# Side-chain swaps in a minibinder against a bacterial PAS domain-containing protein

An arginine on a loop of the target, a bacterial PAS domain-containing protein, lies among aromatic and acidic side chains of a 72-residue minibinder. Beside that loop runs an exposed strand. All structures and binding effects here are predicted by computation, and none is measured.

Target sequence: MADDHEADRIRAQARHLLRDGTIGNTLVATSGHIDAPIAVRAPDGRLHSWFVPVTVGNQLAGFFQFQREGTYMRFSSFARRPGELAGCPAAADWLDPDRIRTHAEVRRRSDETSGTPFLTYDRTPDRLVWAVPLTDAHGGVRLVFVVGETVYAPPPEGTYD

Starting binder: MLDIDDDENVLVEFEDEYGFFLNDEVPGKNLKEFVSRIVRNYDLEEVEPFPDAYHIYNDDSGTSIEIEKVER

Predicted structure:
Amino acid sequence: MADDHEADRIRAQARHLLRDGTIGNTLVATSGHIDAPIAVRAPDGRLHSWFVPVTVGNQLAGFFQFQREGTYMRFSSFARRPGELAGCPAAADWLDPDRIRTHAEVRRRSDETSGTPFLTYDRTPDRLVWAVPLTDAHGGVRLVFVVGETVYAPPPEGTYD
Amino acid sequence: MLDIDDDENVLVEFEDEYGFFLNDEVPGKNLKEFVSRIVRNYDLEEVEPFPDAYHIYNDDSGTSIEIEKVER
């Protein structure tokens, strides 16, 4: 309930930024649809920020990121060139938990069960990834990172901000 | 050196060692910390200035960022 109200406020802020000329990507600004915000969790599990998807048709054209209290951080585009959708992933591959878990299957061992994906970051809050927990038969848990169709193991423990 | 106002958006292109690519539009007031986090966390050691951009990278990992003004 509290997260729903916060998400509604964040979504409204994203719509305002989309309309007010903040975004330099004209195609996204004119054709983008703001989808439901998704909480970004820090490695310790706390709410860090909000990821607000922006779709054009079936593609994830980009996203807004807001600090947990609603301050605009950035807008990111998956397109390699402004005004184009080339390079943008299918929205379902980035946003549908079942698709994310399915992608993680390429890394799942036969004795592991995949858990609920959650959005987090790789080394820096500026590099967002889905984490899929894989629990083995002995109760050990490891994560795999999923970005679209790319699946990789988290980097060795290191410096995070 | 780019002359960036706090309210001006700056384009930061990021590509990691897995080929993940983003074009980030970052407010000028956030730019220094945004770039500093990436430089520290990805060990970007090489700086290649251009008249209208900066390219910061790690040749071994292939991770890079490019910083330039947003075209409007």

That arginine is the target's R127, met by binder residues F14, D16 and F20. The binder's second strand pairs with the target's strand at F75 and S77, while its first helix lies along the loop from D122 to D126. Each round is compared with the reference, the best design so far.

## Round 1: F34M

F34M in the binder: likely a far better binder than the reference, here the starting design. In the first helix, F34 rests against the target's R74 and D126, whereas M34 keeps only D126. Elsewhere, binder F14 gains contact with D126 and a backbone hydrogen bond to R127, and binder Y18 reaches the target's T150. The slimmer, flexible methionine may let its neighbours settle closer to the target. M34 is carried forward.

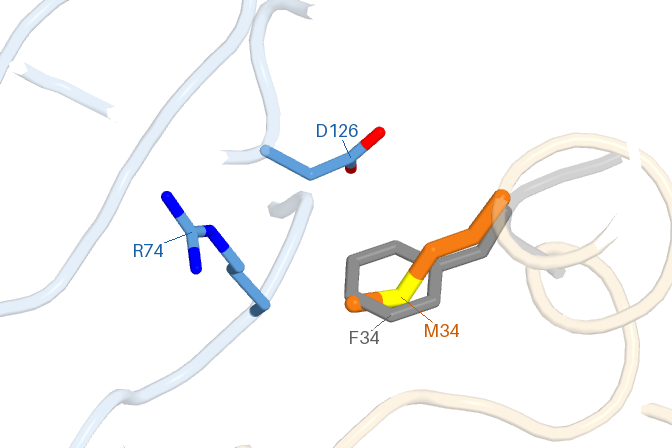
F34M beside the target's R74 and D126, with the old side chain gray, the new one orange and target residues blue. Dashes in these pictures mark polar contacts in a single prediction; some don't hold up in repeat predictions, and the text doesn't count them.

## Round 2: F14W

Under F14W, predicted binding to the target is worse. Tryptophan on the first strand still lies against the target's D126 and R127, but the backbone hydrogen bond to R127 disappears. The larger ring plausibly holds the main chain out of position. F14 stays.

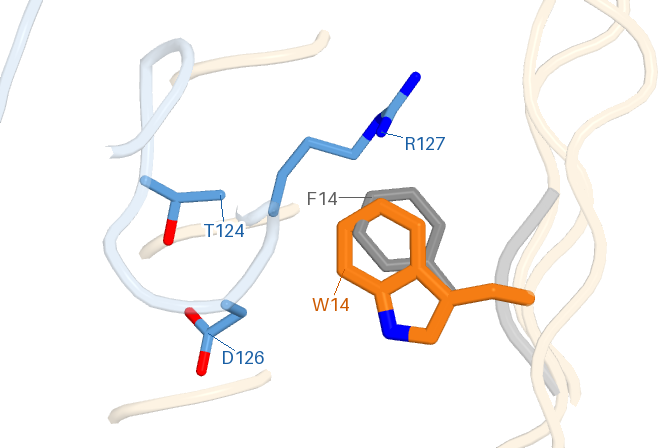
F14W with the target's T124, D126 and R127.

## Round 3: N41G

In terms of binding the target, N41G presumably makes the binder inferior to the reference. N41, in the first helix, leans on the target's R123 and hydrogen-bonds to its backbone; glycine only grazes it. Binder F14 also loses its hold on D126 and R127, although binder N30 gains a hydrogen bond to the target's Y72 backbone. Removing the amide seems to loosen the grip along the loop, and glycine may also weaken the helix. N41 is kept.

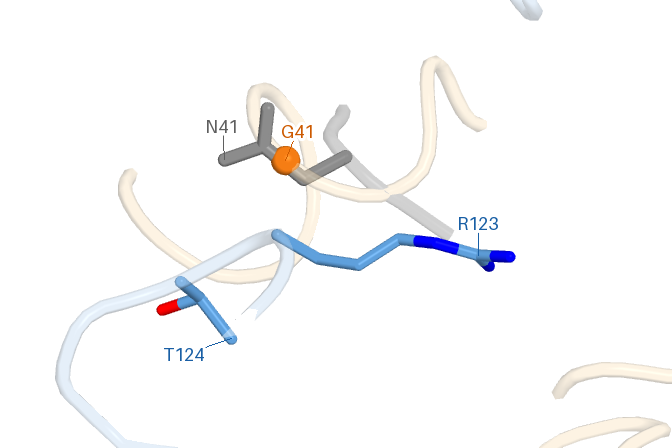
N41G with the target's R123 and T124.

## Round 4: E17D, R37L, Y42K

E17D, R37L and Y42K in the binder: likely a far poorer binder than the reference. No reliable pose emerges, so only the old contacts can be read. Binder E17 and R37 form salt bridges with the target's R123 and D126, respectively. Binder Y42 hydrogen-bonds to the D122 backbone and covers R123, T124 and R127. Shortening an acid, removing a charge and losing a ring could each disturb this patch. The set is dropped.

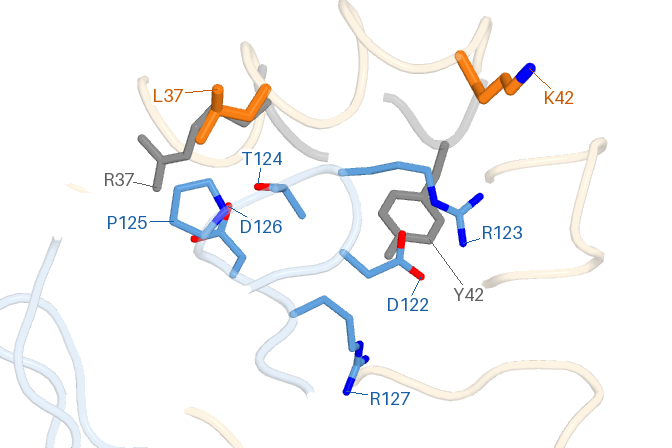
Y42K and R37L, laid onto the earlier design's pose, with the target's D122 through R127.

## Round 5: F14H, F21Y, R72K

Under F14H, F21Y and R72K, modelled binding is far worse. H14 merely brushes the target's R74 and D126, giving up the phenylalanine's contacts with R127, and binder F20 loses R127 too. Y21 still rests on the target's R80, while K72 sheds a faint contact with the target's G21 and T22. The smaller, more polar ring at position 14 is a plausible cause, though it is not isolated. The reference stands.

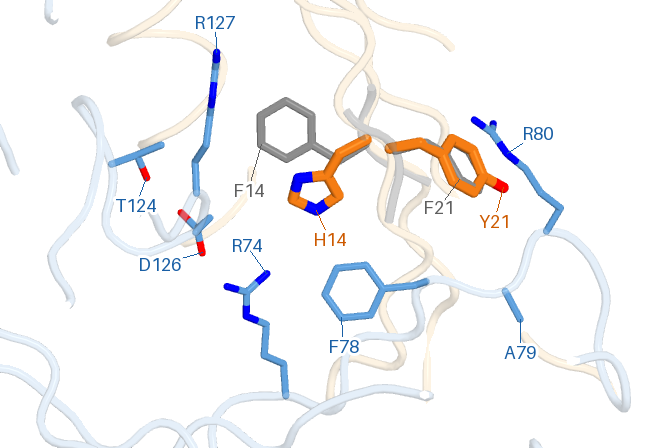
F21Y and F14H among target residues including R74, R80, D126 and R127.

## Round 6: E15K, D16E, N30D

For binding the target, E15K, D16E and N30D presumably make the binder far inferior to the reference. This complex cannot be placed with confidence. In the reference, binder E15 pairs with the target's R80, D16 pairs with R127, and N30 hydrogen-bonds to the M73 backbone. The swaps reverse one charge, lengthen another side chain and remove an amide donor, but their shares cannot be separated. None is kept.

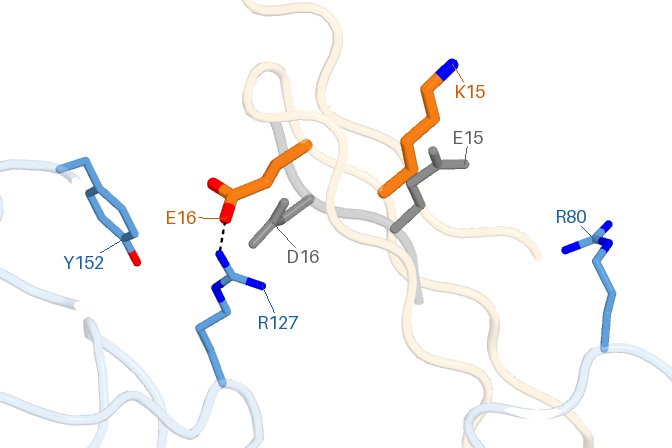
D16E and E15K with the target's R80, R127 and Y152.

## Round 7: F14D

F14D in the binder: likely a far poorer binder than the reference. Aspartate hardly reaches the target's R127, despite the opposite charge, and sits next to the acidic D126. Binder E15 and F21 both lose the target's R80, and N41 loses its hydrogen bond to R123. Taken with the tryptophan and histidine variants, this suggests that the site suits a nonpolar ring of phenylalanine's size. F14 remains.

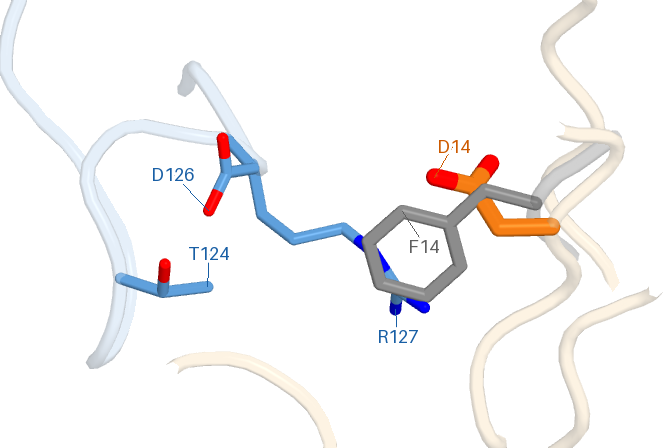
F14D with the target's T124, D126 and R127.

## Round 8: E15K, Y18W, Y42R

Under E15K, Y18W and Y42R, expected binding is essentially unaffected. K15 gives up the salt bridge to the target's R80, while W18 keeps the tyrosine's contacts with T150 and Y152. R42 trades the tyrosine's broad coverage for a salt bridge to D122, at the price of sitting near the positive R123.

Binder N30 and R37 gain contacts with the target's Y72 and D161, while binder F20, F21 and D24 lose packing against F78, R80 and R74. Gains and losses may cancel, and E15K appears tolerable in this company. The reference is unchanged.

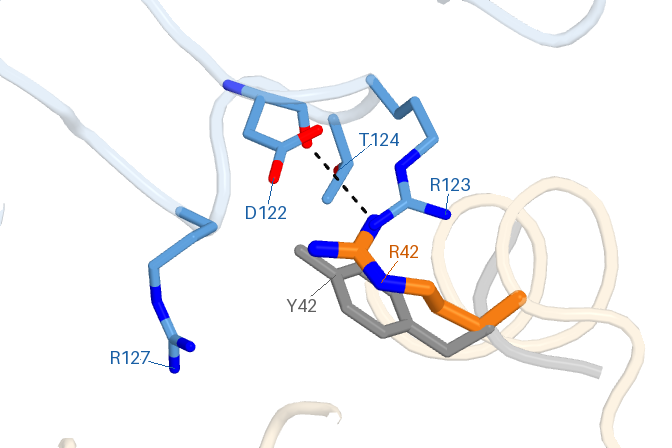
Y42R with the target's D122, R123, T124 and R127.

## Round 9: G19A

As a partner for the target, the G19A binder is presumably inferior to the reference. Both residues only skim the target's R80, and binder F14 loses contact with D126. The contacts explain little. Position 19 follows a loop into the second strand, where the backbone may need glycine's freedom. G19 stays.

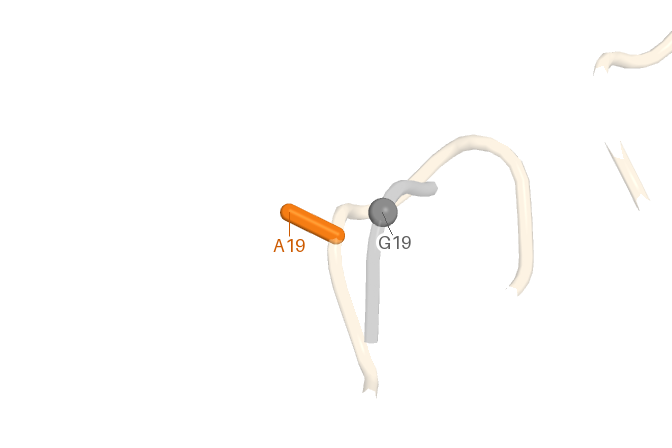
G19A, with no target residue close enough to be drawn.

## Round 10: E15D, F20M, L22R

E15D, F20M and L22R in the binder: likely a far poorer binder than the reference. F20 nestles among the target's F78, W94, R127 and V147, but methionine retains only V147. L22 sits against F63, S76 and F78; arginine instead hydrogen-bonds to S76 and the D126 backbone, bringing its charge close to the target's R74. D15 no longer reaches R80, and binder F14 loses D126 and its hydrogen bond to R127. The new polar contacts seem a poor exchange for nonpolar packing. The set is discarded.

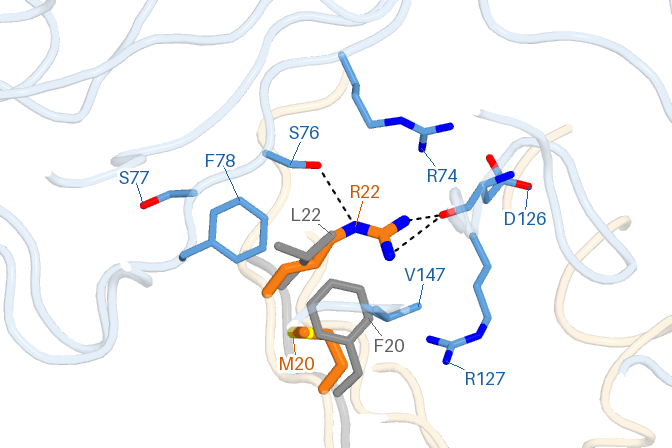
L22R and F20M among target residues including R74, S76, F78, R127 and V147.

## Round 11: N23H, M34F, I38L

Under N23H, M34F and I38L, computed binding is far worse. No trustworthy pose is available. In the reference, binder N23 pairs backbones with the target's S77 and hydrogen-bonds to the A79 backbone, while M34 and I38 both press on D126. Restoring F34 undoes the gain of round 1 and probably contributes, but the other swaps may matter too. The reference holds.

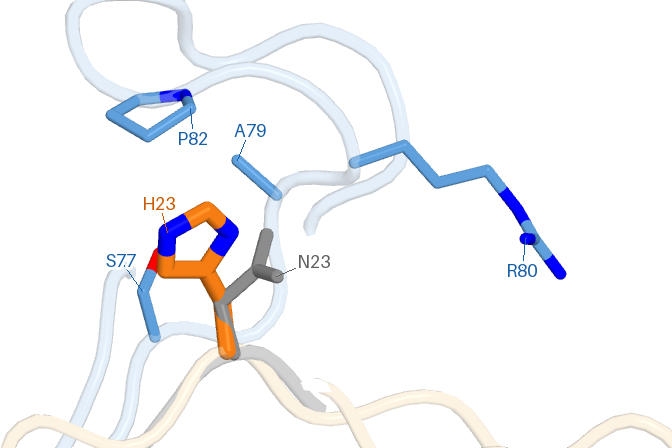
N23H with the target's S77, A79, R80 and P82.

## Round 12: F21E, N23H, D24S

In binding terms, F21E, N23H and D24S presumably make the binder inferior to the reference. E21 forms no lasting contact, even though the ring it replaces lay on the target's positive R80. H23 keeps the strand pairing with S77 but loses A79. S24 hydrogen-bonds to R74 and S76 without the aspartate's salt bridge to R74. Binder F14 and E15 lose contacts as well, suggesting that the disturbance spreads to the first strand. None is retained.

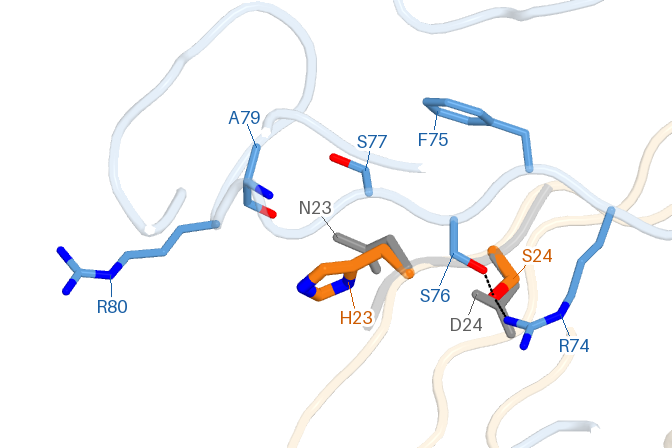
N23H and D24S with the target's R74, F75, S76, S77, A79 and R80.

## Round 13: Y18F, F20W, E25W

Y18F, F20W and E25W in the binder: likely a far poorer binder than the reference. F18 preserves contact with the target's T150 and Y152. W20 keeps F78 and V147 but loses W94 and R127. W25 maintains the strand pairing with F75, yet lacks the glutamate's hydrogen bonds to the backbone of the target's G24 and N25. Binder F14 and E15 again lose contacts. Extra bulk appears not to replace a close fit or a hydrogen-bond acceptor. The set is dropped.

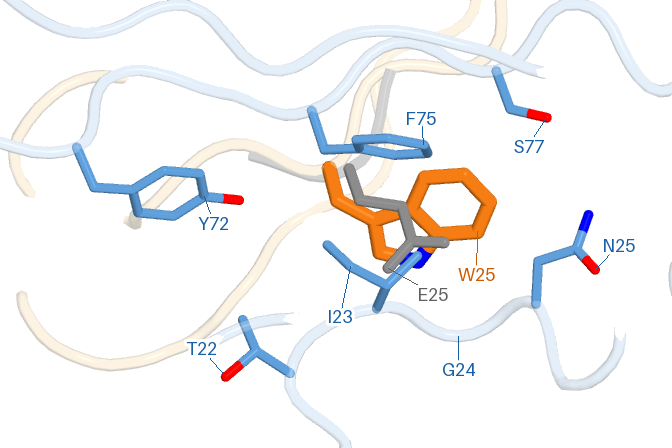
E25W among target residues including I23, G24, N25, Y72 and F75.

## Round 14: F20L, F21H, D24G

Under F20L, F21H and D24G, predicted binding is far worse. L20 touches the target's V147 and T150 and makes a backbone hydrogen bond to R127, but leaves F78 and W94. H21 comes off R80, and G24 forfeits the salt bridge to R74 and hydrogen bond to S76. Binder F14 loses D126 and R127. Every replacement at position 20 loses W94, hinting that phenylalanine fits best, although none is tested alone. The reference stays.

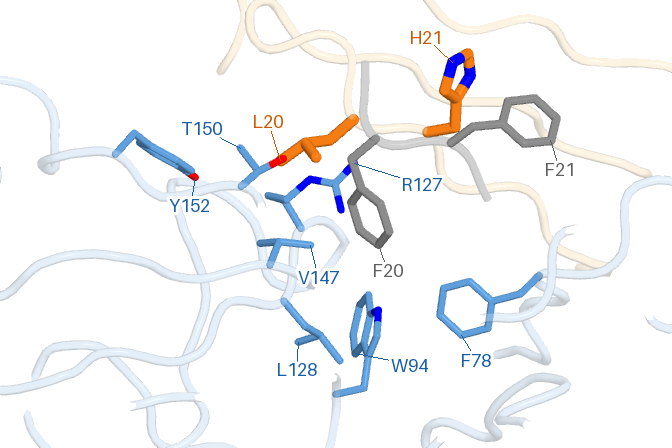
F20L and F21H among target residues including F78, W94, R127, V147 and T150.

## Round 15: I4V, N9K, N23R

In terms of binding the target, I4V, N9K and N23R presumably make the binder superior to the reference. Position 4 has no lasting target contact either way, and K9 keeps the hydrogen bond to the target's T22 backbone. R23 retains the pairing with S77 and exchanges the A79 hydrogen bond for packing against P82, while binder D24 loses its packing on S76. Arginine's long chain may help by reaching the proline, but no variant isolates it. All three are carried forward.

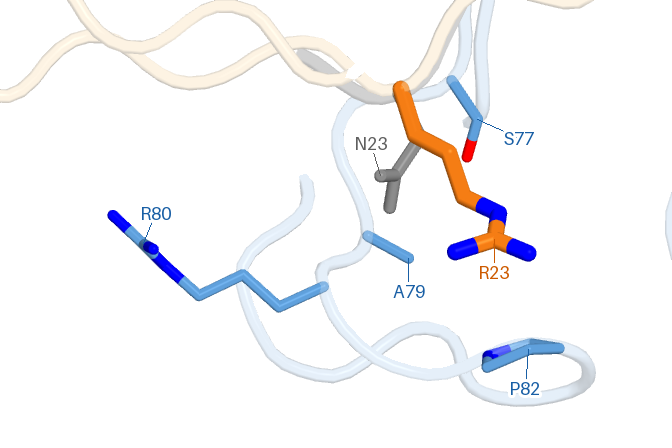
N23R with the target's S77, A79, R80 and P82.

## Round 16: L11I, D43K, D59A

L11I, D43K and D59A in the binder: likely a better binder than the reference. None of these positions, one on the first strand and two in loops, holds a contact with the target before or after. Binder R37 gains packing against the target's D161, but the contacts otherwise leave the result unexplained. Reduced negative charge or isoleucine's preference for strands could contribute. All three are kept.

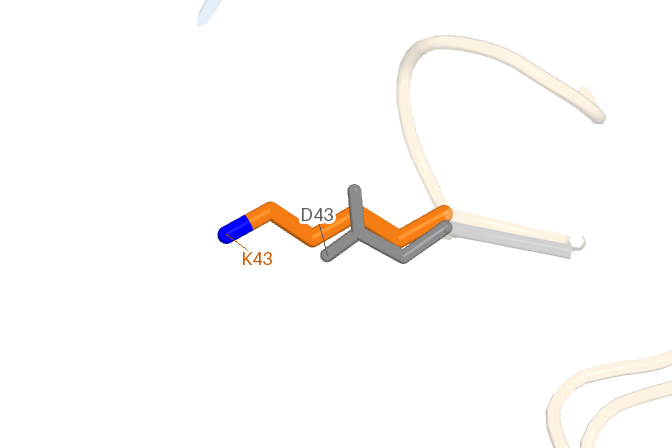
D43K, with no target residue close enough to be drawn.

## The resulting design

The best design comes from round 16 and carries I4V, N9K, L11I, N23R, F34M, D43K and D59A. It is predicted to bind far better than the start, with a confidently modelled interface.

Final binder: MLDVDDDEKVIVEFEDEYGFFLRDEVPGKNLKEMVSRIVRNYKLEEVEPFPDAYHIYNADSGTSIEIEKVER

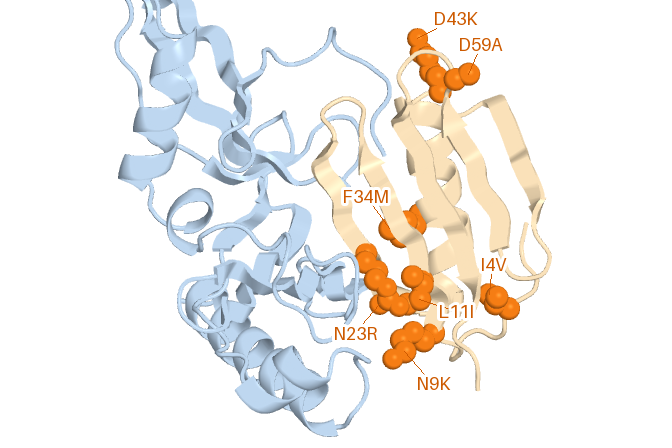
The whole final complex, with the target pale blue, the binder pale orange and side chains that differ from the start as orange spheres.

## What this target wants

The predictions favor a binder strand paired with the target's F75 and S77. Along it, binder F20 and L22 supply nonpolar side chains for the patch formed by F63, F78, W94 and V147, and F21 lays a ring on R80. Acidic D24 meets the target's R74, while E25 accepts a backbone hydrogen bond from the target's G24. Much of this evidence comes from combined swaps.

At the target's D122 to R127 loop, single swaps favor phenylalanine at binder position 14, methionine over phenylalanine at 34, and asparagine over glycine at 41. Binder D16, E17 and R37 complement the loop's charges, and Y42 covers it. Positions 15, 18 and 42 appear to allow some variation, at least together.

The predictions argue against a bulkier or polar residue at binder position 14, alanine in place of G19, and, more tentatively, a positive charge at 22 or any replacement of F20. An opposite charge beside a target arginine does not appear to make up for a well-seated aromatic ring.